# Nanobody variants against a Sphingomonadales DUF4198 protein

The target is a DUF4198 domain-containing protein from Sphingomonadales.

Target sequence: MWRNIAITALIGLSGMQPVSAHAAETYRVQGGLLAQFHIFFDPQKYRDWREGKGGFDEATAVPAKLADVPFLVMVAVGDCKAGANGNCNVTADYTVFDPSGKKVVDNPGRKIWTKAAQREGIVAFSEDPVPAMLQSSDPPGSYRLHVVLHDNNADTTLEMERVLVLEARP

Starting nanobody, the first baseline: EVQLQASGGGLVQPGGSLRLSCAASGIDIDDVLMSWYRQAPGKQREVVATILFLDVTFYQDSVEGRFTISRDMAKNTVYLQMNSLKPEDTAVYFCNALDGPVDGESYWGQGTQVTVSS

Predicted structure:
């Protein structure tokens, strides 16, 4: 009993630290900008997240049955700097690297949020969500999805990366 | 019981148009990923178009600009408008619903034949 209590106390002390932006890559605060980088295969997971019912979608493996299944890349931002008209101006550059490290997608200048700055603690979903797909003919392995967010009113950037692992078909 | 009923196939001349329909029952099309697939003779089945949540659409490169996927929530029906049809579009077209992509089920309708005469 005493030894179990000590173990529980150590576990409890390690919990709920601020998420390391590098380790999680789904949540980061940088340069005054808050960002979330989501990958949604499942509409129900998106609705759960939108309604505050779900956690992060940490899809780190793409099973063979999800090859050739389109998904949404969704960025949400908070604390963007309002311009003179009260609107934010946040854009994103997306890049994707294949398992060999070759850049296979270069998609700059996507609109994230150009409307009214949100109230503190509120995130805005990207105005321009990006459909993507890993094909069954693509090399299996790790795909690095990299985003650079620009808060163009603040002249700051925020960088995030997600990794999807495309599994080989049996 | 999930059922997908695809219809609207037929024989058309090159440059013609067809509209495919997929009526769903037993699921709400807003809760799943809806896609059109096709399979030409001797070929593997391939995704043609998908309509995702927020009505975001995805198209295979060979059909983009010619085909339009859409849906009517009141009728629980997905459509594929096919314009400027070419002989290489000749295939059996299948409607697909993917419910819970990680652990869920994929449901298929029966195919509808599209033939573009050369």
């Amino acid at each position: 009993m005493w030894r179990n209590i000590a173990i529980t106390a150590l576990i409890g002390l390690s919990g709920m630290q601020p998420v390391s932006a590098h380790a999680a890559e789904t949540y980061r605060v940088q340069g005054g900008l808050l960002a979330q980088f989501h990958i949604f295969f499942d509409p129900q997971k998106y609705r759960d997240w939108r309604e505050g019912k779900g956690g992060f979608d940490e899809a780190t493996a793409v099973p063979a049955k999800l090859a050739d299944v389109p998904f949404l890349v969704m960025v949400a931002v908070g604390d963007c700097k309002a311009g003179a008209n009260g609107n934010c101006n946040v854009t994103a550059d997306y890049t994707v690297f294949d398992p060999s490290g070759k850049k296979v997608v270069d998609n700059p200048g996507r609109k994230i949020w150009t409307k009214a700055a949100q109230r503190e603690g509120i995130v805005a979903f990207s105005e321009d969500p990006v459909p993507a797909m890993l094909q069954s003919s693509d090399p299996p392995g790790s795909y690095r999805l990299h985003v650079v967010l620009h808060d163009n009113n603040a002249d700051t950037t925020l960088e995030m990366e997600r990794v999807l692992v495309l599994e080989a078909r049996p | 019981e999930v059922q997908l009923q695809a219809s609207g196939g037929g024989l058309v001349q090159p440059g013609g148009s067809l509209r495919l329909s997929c009526a769903a029952s037993g699921i709400d099309i807003d809760d799943v990923l809806m896609s059109w697939y096709r399979q030409a003779p001797g070929k593997q089945r391939e995704v043609v178009a998908t309509i995702l949540f927020l009505d975001v659409t995805f198209y295979q490169d060979s059909v983009e600009g010619r085909f339009t996927i859409s849906r009517d929530m009141a009728k629980n029906t997905v459509y594929l408008q096919m314009n400027s049809l070419k002989p290489e579009d000749t295939a059996v077209y299948f409607c697909n619903a993917l419910d819970g992509p990680v652990d869920g089920e994929s449901y298929w309708g029966q195919g509808t034949q599209v033939t573009v005469s050369s």

Structures and outcomes alike are computed: each change in binding is read from how a structure prediction model rates the variant's interface, and nothing here is measured. Residues are numbered sequentially along each chain.

## CDR2 and the tip of CDR3

For the F53W, P101F variant, the interface with the target is predicted to bind worse. In the baseline, the binder's F53, in CDR2, sits against the target's F40, P43, Y46 and L72, while P101, in CDR3, rests on the target's F41 and D42. With both swaps in place, the model gives no reliable position for either new side chain. Both are bulkier than what they replace, so crowding is a possible reason, but the pair can't be separated. The baseline stays as it is.

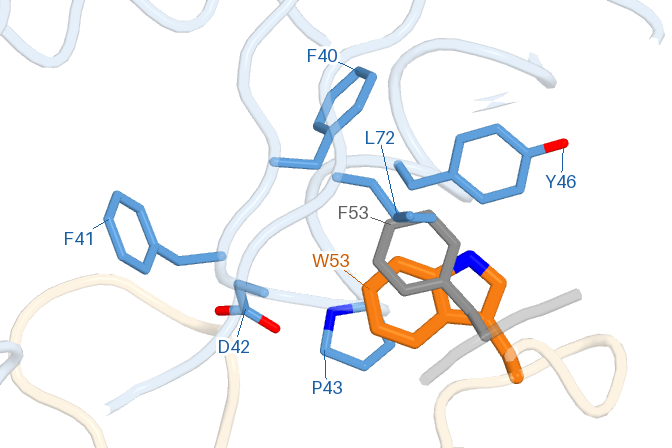
Close-up of F53W laid onto the earlier design's pose, with the old side chain gray, the new one orange and target residues F40, F41, D42, P43, Y46 and L72 blue. In every panel, a dashed line is a polar contact in that particular model; only those that persist from model to model count as bonds in the text.

The binder is changed by L54E and T57L, and what follows for predicted binding is enhancement. Both positions are in CDR2. L54 lies against the target's Y46; E54 instead makes light contact with the target's R50. Position 57 touches P131 only lightly before and after. Nearby, the binder's L52 gains P131, while V56 loses its firm contacts with L72 and P131. An acid near an arginine is a sensible charge match, which may favor E54, though T57L is never tested apart from it. This variant becomes the baseline.

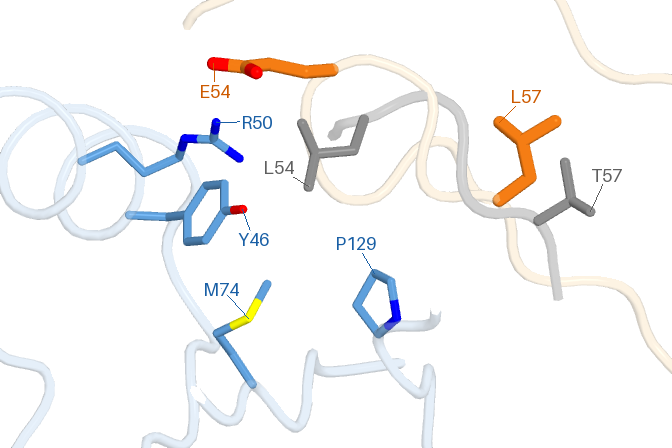
Close-up of L54E and T57L with target residues Y46, R50, M74 and P129.

## The acidic residues and position 56

It is through D31W and D103L that the binder is modified, and its predicted affinity for the target falls sharply. D31, in CDR1, forms a salt bridge with the target's R47, and D103, in CDR3, lightly touches the target's K65. Neither replacement has a dependable modelled position. Both swaps take a negative charge away from a basic target residue, which probably contributes to the loss, but they are made together and can't be ranked. The baseline is unchanged.

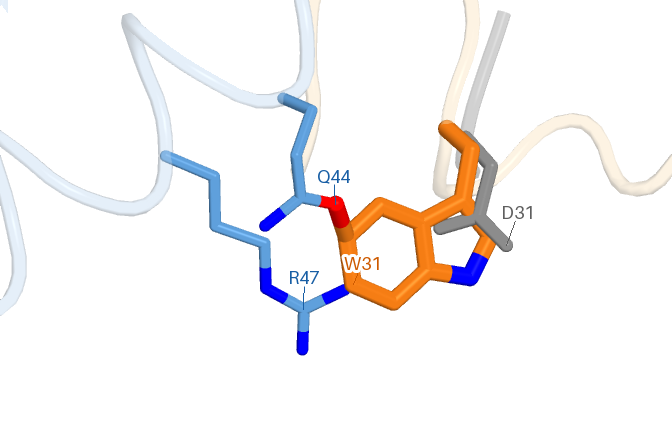
Close-up of D31W with target residues Q44 and R47.

For the E54L, V56G variant, the interface with the target is predicted to bind far worse. Here E54 only brushes the target's R50, and V56, also in CDR2, has slight contact with L72 and P129. The model can't place either new residue with confidence. Leucine gives up the negative charge near R50, and glycine gives up a nonpolar side chain altogether; either could matter. The variant is not carried forward.

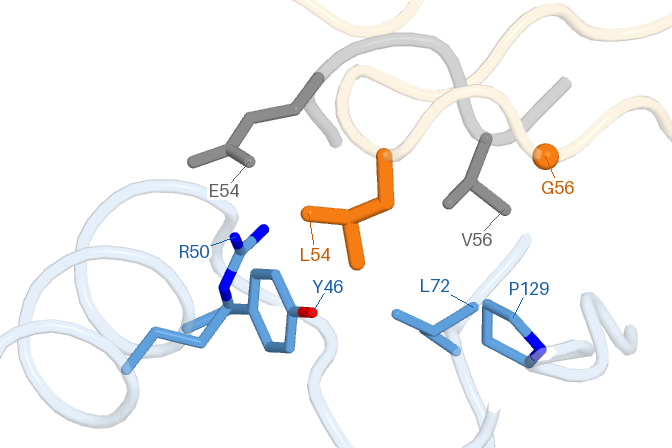
Close-up of E54L and V56G with target residues Y46, R50, L72 and P129.

The binder is changed by D30S and V56T, and what follows for predicted binding is impairment. In CDR1, D30 holds the target's R47 twice, through a backbone hydrogen bond and a side-chain salt bridge. S30 keeps the first and loses the second. T56 actually makes firmer contact than V56 did, reaching L72 and P131, and E54 gains contact with Y46, while the binder's L33 drops away from P43. The lost charge pairing with R47 is a likely cause, though V56T can't be cleared. The baseline stands.

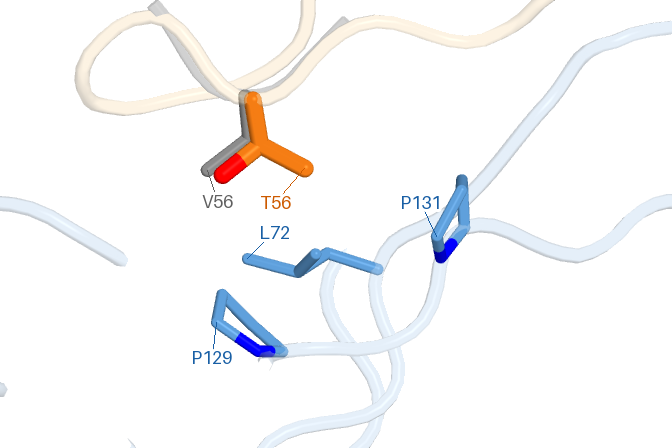
Close-up of V56T with target residues L72, P129 and P131.

## Along CDR2, from 52 to 58

It is through F53M and E54K that the binder is modified, and its predicted affinity for the target drops steeply. In this baseline F53 touches the target's D42 as well as F40, P43, Y46 and L72, with E54 beside it near R50. The model offers no trustworthy position for M53 or K54. Lysine brings a positive charge towards a target surface that already has R47 and R50, so repulsion is a reasonable suspect. What M53 does by itself can't be read from this pair. The baseline remains.

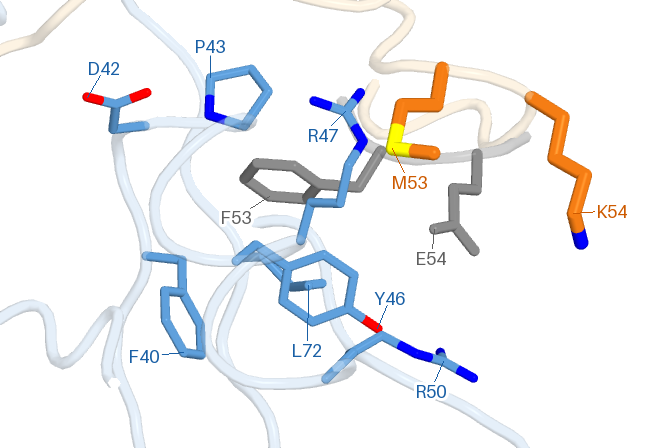
Close-up of F53M and E54K laid onto the earlier design's pose, with target residues F40, D42, P43, Y46, R47, R50 and L72.

For the F53Q, P101S variant, the interface with the target is predicted to bind far worse. F53 sits in the mostly nonpolar patch just described, and P101 rests on the target's F41, D42 and L66. Neither Q53 nor S101 settles into a reliable modelled position. Both swaps exchange a nonpolar side chain for a polar one, a poor match for neighbors such as F40, L72 and L66. How the loss divides between them is unknown. Nothing is carried forward.

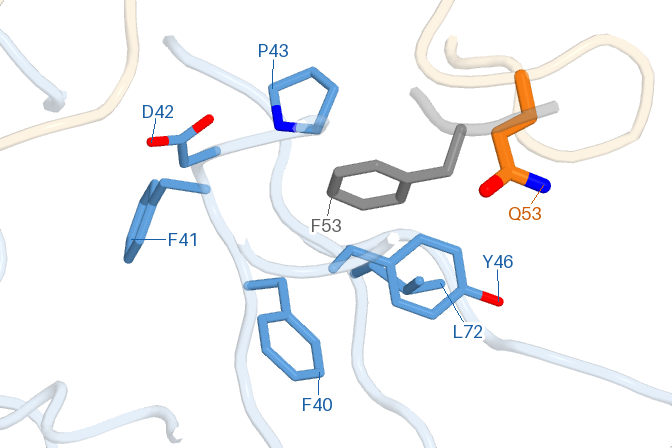
Close-up of F53Q with target residues F40, F41, D42, P43, Y46 and L72.

The binder is changed by L52W alone, and what follows for predicted binding is severe impairment. L52, in CDR2, lies against the target's P70, F71 and P131. The model finds no convincing position for W52. Tryptophan is nonpolar enough for such company but much larger than leucine, so lack of room is the likelier problem. With no second swap, the loss belongs to this position. The baseline keeps L52.

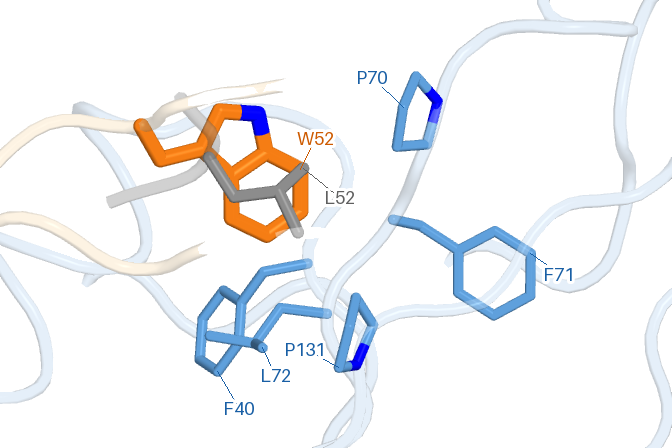
Close-up of L52W with target residues F40, P70, F71, L72 and P131.

It is through E54I and F58E that the binder is modified, and its predicted affinity for the target falls by a wide margin. F58, at the far end of CDR2, covers the target's P70, P131 and M133, while E54 has its light contact with R50. Neither new side chain is placed with any certainty. In effect, the negative charge leaves the neighborhood of an arginine and another arrives among nonpolar residues. Both moves look unfavorable, but their shares are unresolved. The baseline is kept.

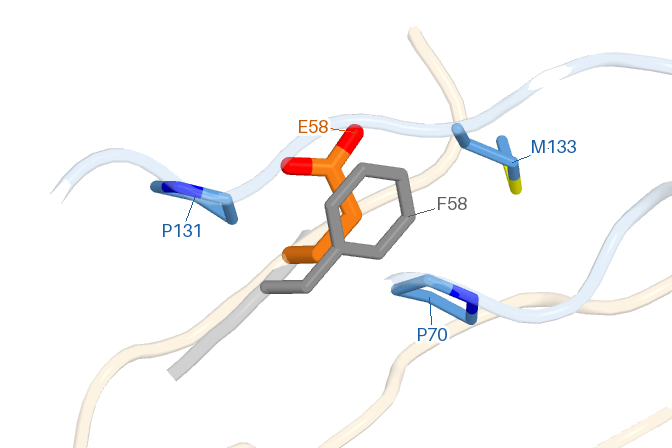
Close-up of F58E with target residues P70, P131 and M133.

For the L52Y, P101D variant, the interface with the target is predicted to bind far worse. L52 again starts out against P70, F71 and P131, and P101 against F41, D42 and L66. Y52 and D101 both lack a dependable modelled position. Tyrosine, like tryptophan, is a larger aromatic than this spot seems to accept. D101 would also put a negative charge near the target's D42, so it may add to the damage. The variant is dropped.

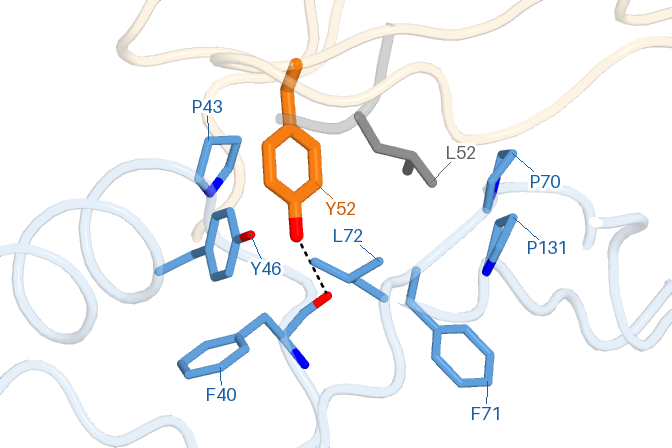
Close-up of L52Y with target residues F40, P43, Y46, P70, F71, L72 and P131.

## The CDR1 core and the CDR3 loop

The binder is changed by L33I and G104R, and what follows for predicted binding is impairment. I33, in CDR1, still rests on the target's P43, as L33 does. In CDR3, G104 lightly touches K65, whereas R104 finds no lasting contact. Elsewhere E54 gains Y46, and V56 gains L72 and P129, but D30 loses both its hydrogen bond and its salt bridge to R47, and L98 loses V69. The missing hold on R47 is a plausible reason; which swap brings it about is unclear. The baseline stays put.

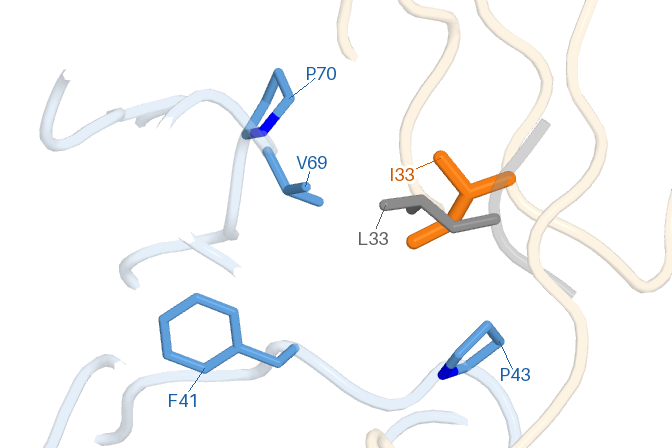
Close-up of L33I with target residues F41, P43, V69 and P70.

It is through V32I and F53Y that the binder is modified, and its predicted affinity for the target falls. Position 32, in CDR1, touches P43 only lightly either way. The Y53 side chain forms a hydrogen bond to the backbone of the target's D42 and stays against P43, Y46 and L72, but it loses F40. L52 gains L72, V56 gains P129 and L98 gains L66, while P101 loses F41. With more contacts gained than lost, the contact changes don't explain the result. The baseline is retained.

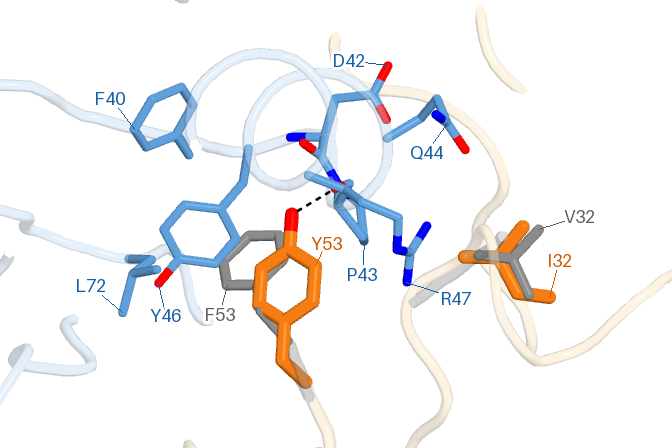
Close-up of F53Y and V32I with target residues F40, D42, P43, Q44, Y46, R47 and L72.

For the L98V, G104S variant, the interface with the target is predicted to bind worse. L98, in CDR3, sits firmly on the target's V69; V98 has only slight contact with V69 and L66. Position 104 touches K65 lightly as glycine or serine. P101, itself unchanged, loses both F41 and D42. Valine is smaller than leucine and probably fills this nonpolar spot less well, although G104S may also play a part. The baseline does not move.

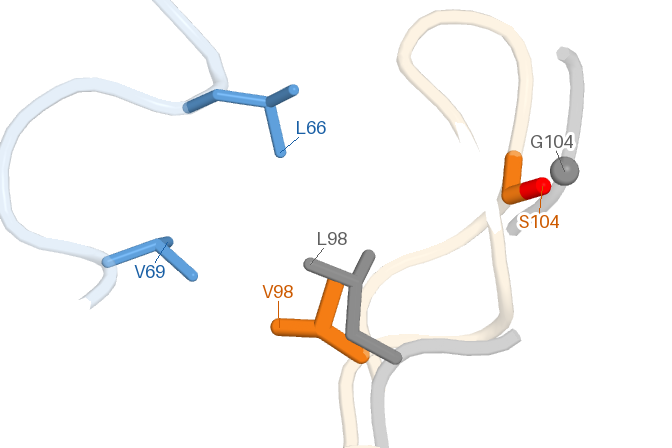
Close-up of L98V and G104S with target residues L66 and V69.

The binder is changed by G100Y, and what follows for predicted binding is no net effect. G100, in CDR3, just grazes the target's D42, whereas Y100 makes firm contact with F41, D42 and L66. V56 also gains L72, while the neighboring P101 gives up F41. Tyrosine's aromatic ring suits F41, but part of what it gains may simply replace what P101 was doing. With no predicted improvement, G100 stays in the baseline.

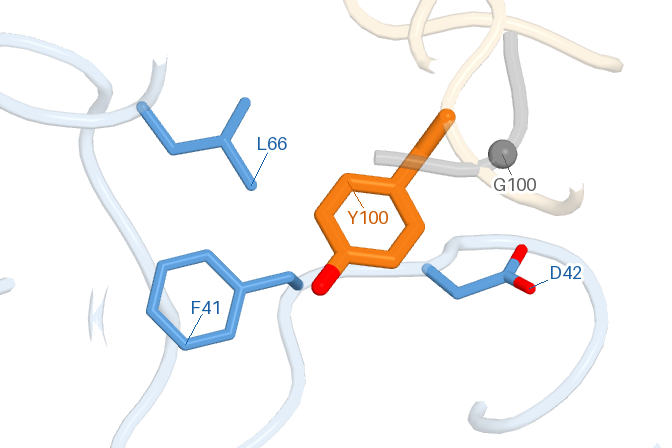
Close-up of G100Y with target residues F41, D42 and L66.

## Position 53, the CDR3 tip and position 32

It is through F53M alone that the binder is modified, and its predicted affinity for the target rises. M53 keeps F40, P43, Y46 and L72 and gives up only D42. Around it, E54 gains Y46, and V56 gains L72 and P129. Methionine is nonpolar and flexible, which may help it fit this patch. The result also sheds light on the earlier F53M, E54K pair: on the same baseline, M53 is favorable alone, so adding K54 accounts for that steep drop. The F53M variant is the new baseline.

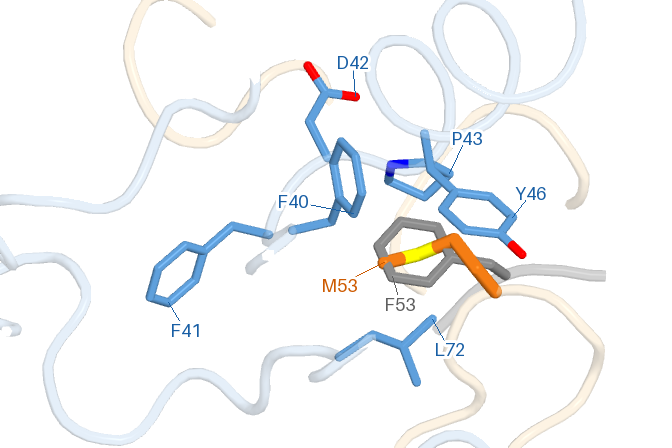
Close-up of F53M with target residues F40, F41, D42, P43, Y46 and L72.

For the G100Y, P101T variant, the interface with the target is predicted to bind better. Y100 rests on the target's F41 and D42. T101 gives up the proline's contacts with F41, D42 and L66 and only skims Q44. Elsewhere, D31 gains a backbone hydrogen bond to Q44, and D103 gains a salt bridge with K65. That added charge pairing may well help. G100Y alone makes no difference on an earlier baseline, so P101T or the combination may matter, but P101T is never tried alone. Both swaps enter the baseline.

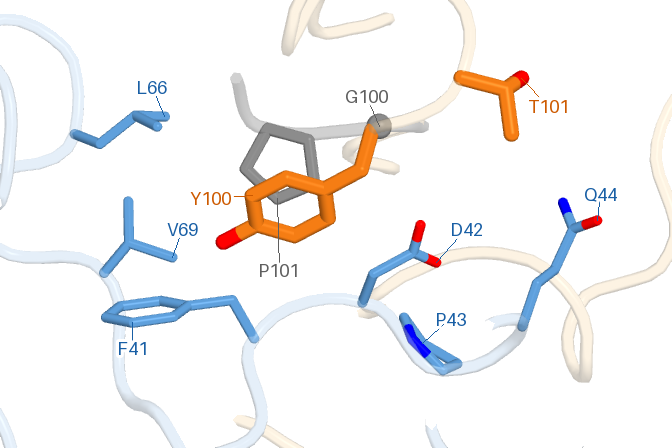
Close-up of P101T and G100Y, the old binder laid onto the new pose, with target residues F41, D42, P43, Q44, L66 and V69.

The binder is changed by V32I, and what follows for predicted binding is severe impairment. The residue's own contact hardly changes: V32 and I32 both touch the target's P43 lightly. What disappears is next door, where D31 loses its backbone hydrogen bond to Q44 and its packing against that residue. The extra bulk of isoleucine may disturb D31, but the lost contacts seem too few to explain so large a drop. V32 is kept.

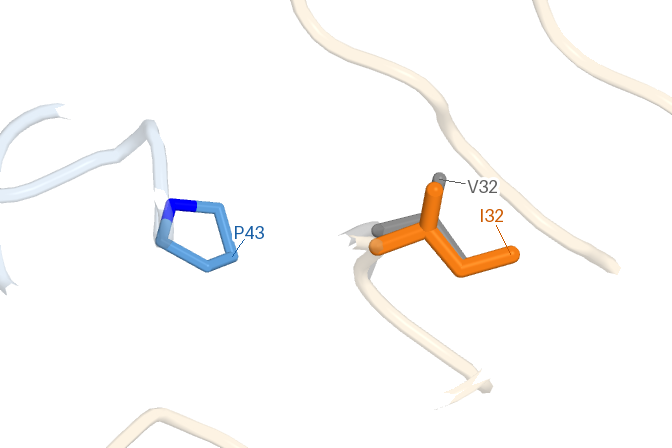
Close-up of V32I with target residue P43.

## The final design

The best design is therefore the one carrying L54E, T57L, F53M, G100Y and P101T. Its predicted binding is far better than the starting nanobody's. In its modelled complex, E54 makes both a salt bridge with R50 and a hydrogen bond to Y46.

Final nanobody: EVQLQASGGGLVQPGGSLRLSCAASGIDIDDVLMSWYRQAPGKQREVVATILMEDVLFYQDSVEGRFTISRDMAKNTVYLQMNSLKPEDTAVYFCNALDYTVDGESYWGQGTQVTVSS

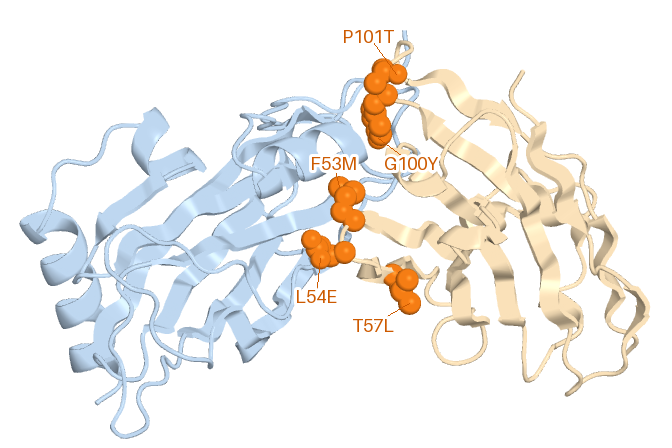
The whole final complex, target pale blue and binder pale orange, with the side chains that differ from the start as orange spheres.

## What this target wants from a binder

The predictions favor a nonpolar CDR2 flanked by acids. L52 should stay leucine: tryptophan fails there alone, and tyrosine fails in a pair. Position 53 wants a nonpolar, flexible side chain, with methionine preferred to phenylalanine; the tryptophan, tyrosine and glutamine variants all fare worse, though each carries a second swap. F58 suits the patch formed by P70, P131 and M133, and a charge there is best avoided. At position 56, valine remains the safest choice, since glycine and threonine appear only in losing pairs.

Basic target residues call for acids opposite them. E54 suits R50, and lysine at that position is clearly disfavored. D30 and D31 face R47, and D103 faces K65; the variants that remove these acids all lose, though never through a single swap.

In CDR3, leucine at 98 looks better than valine, with some doubt from its partner swap. Y100 with T101 is the favored tip, which shows that P101 is not essential. V32 is worth leaving alone despite its slight contact, because even isoleucine is predicted to cost a great deal.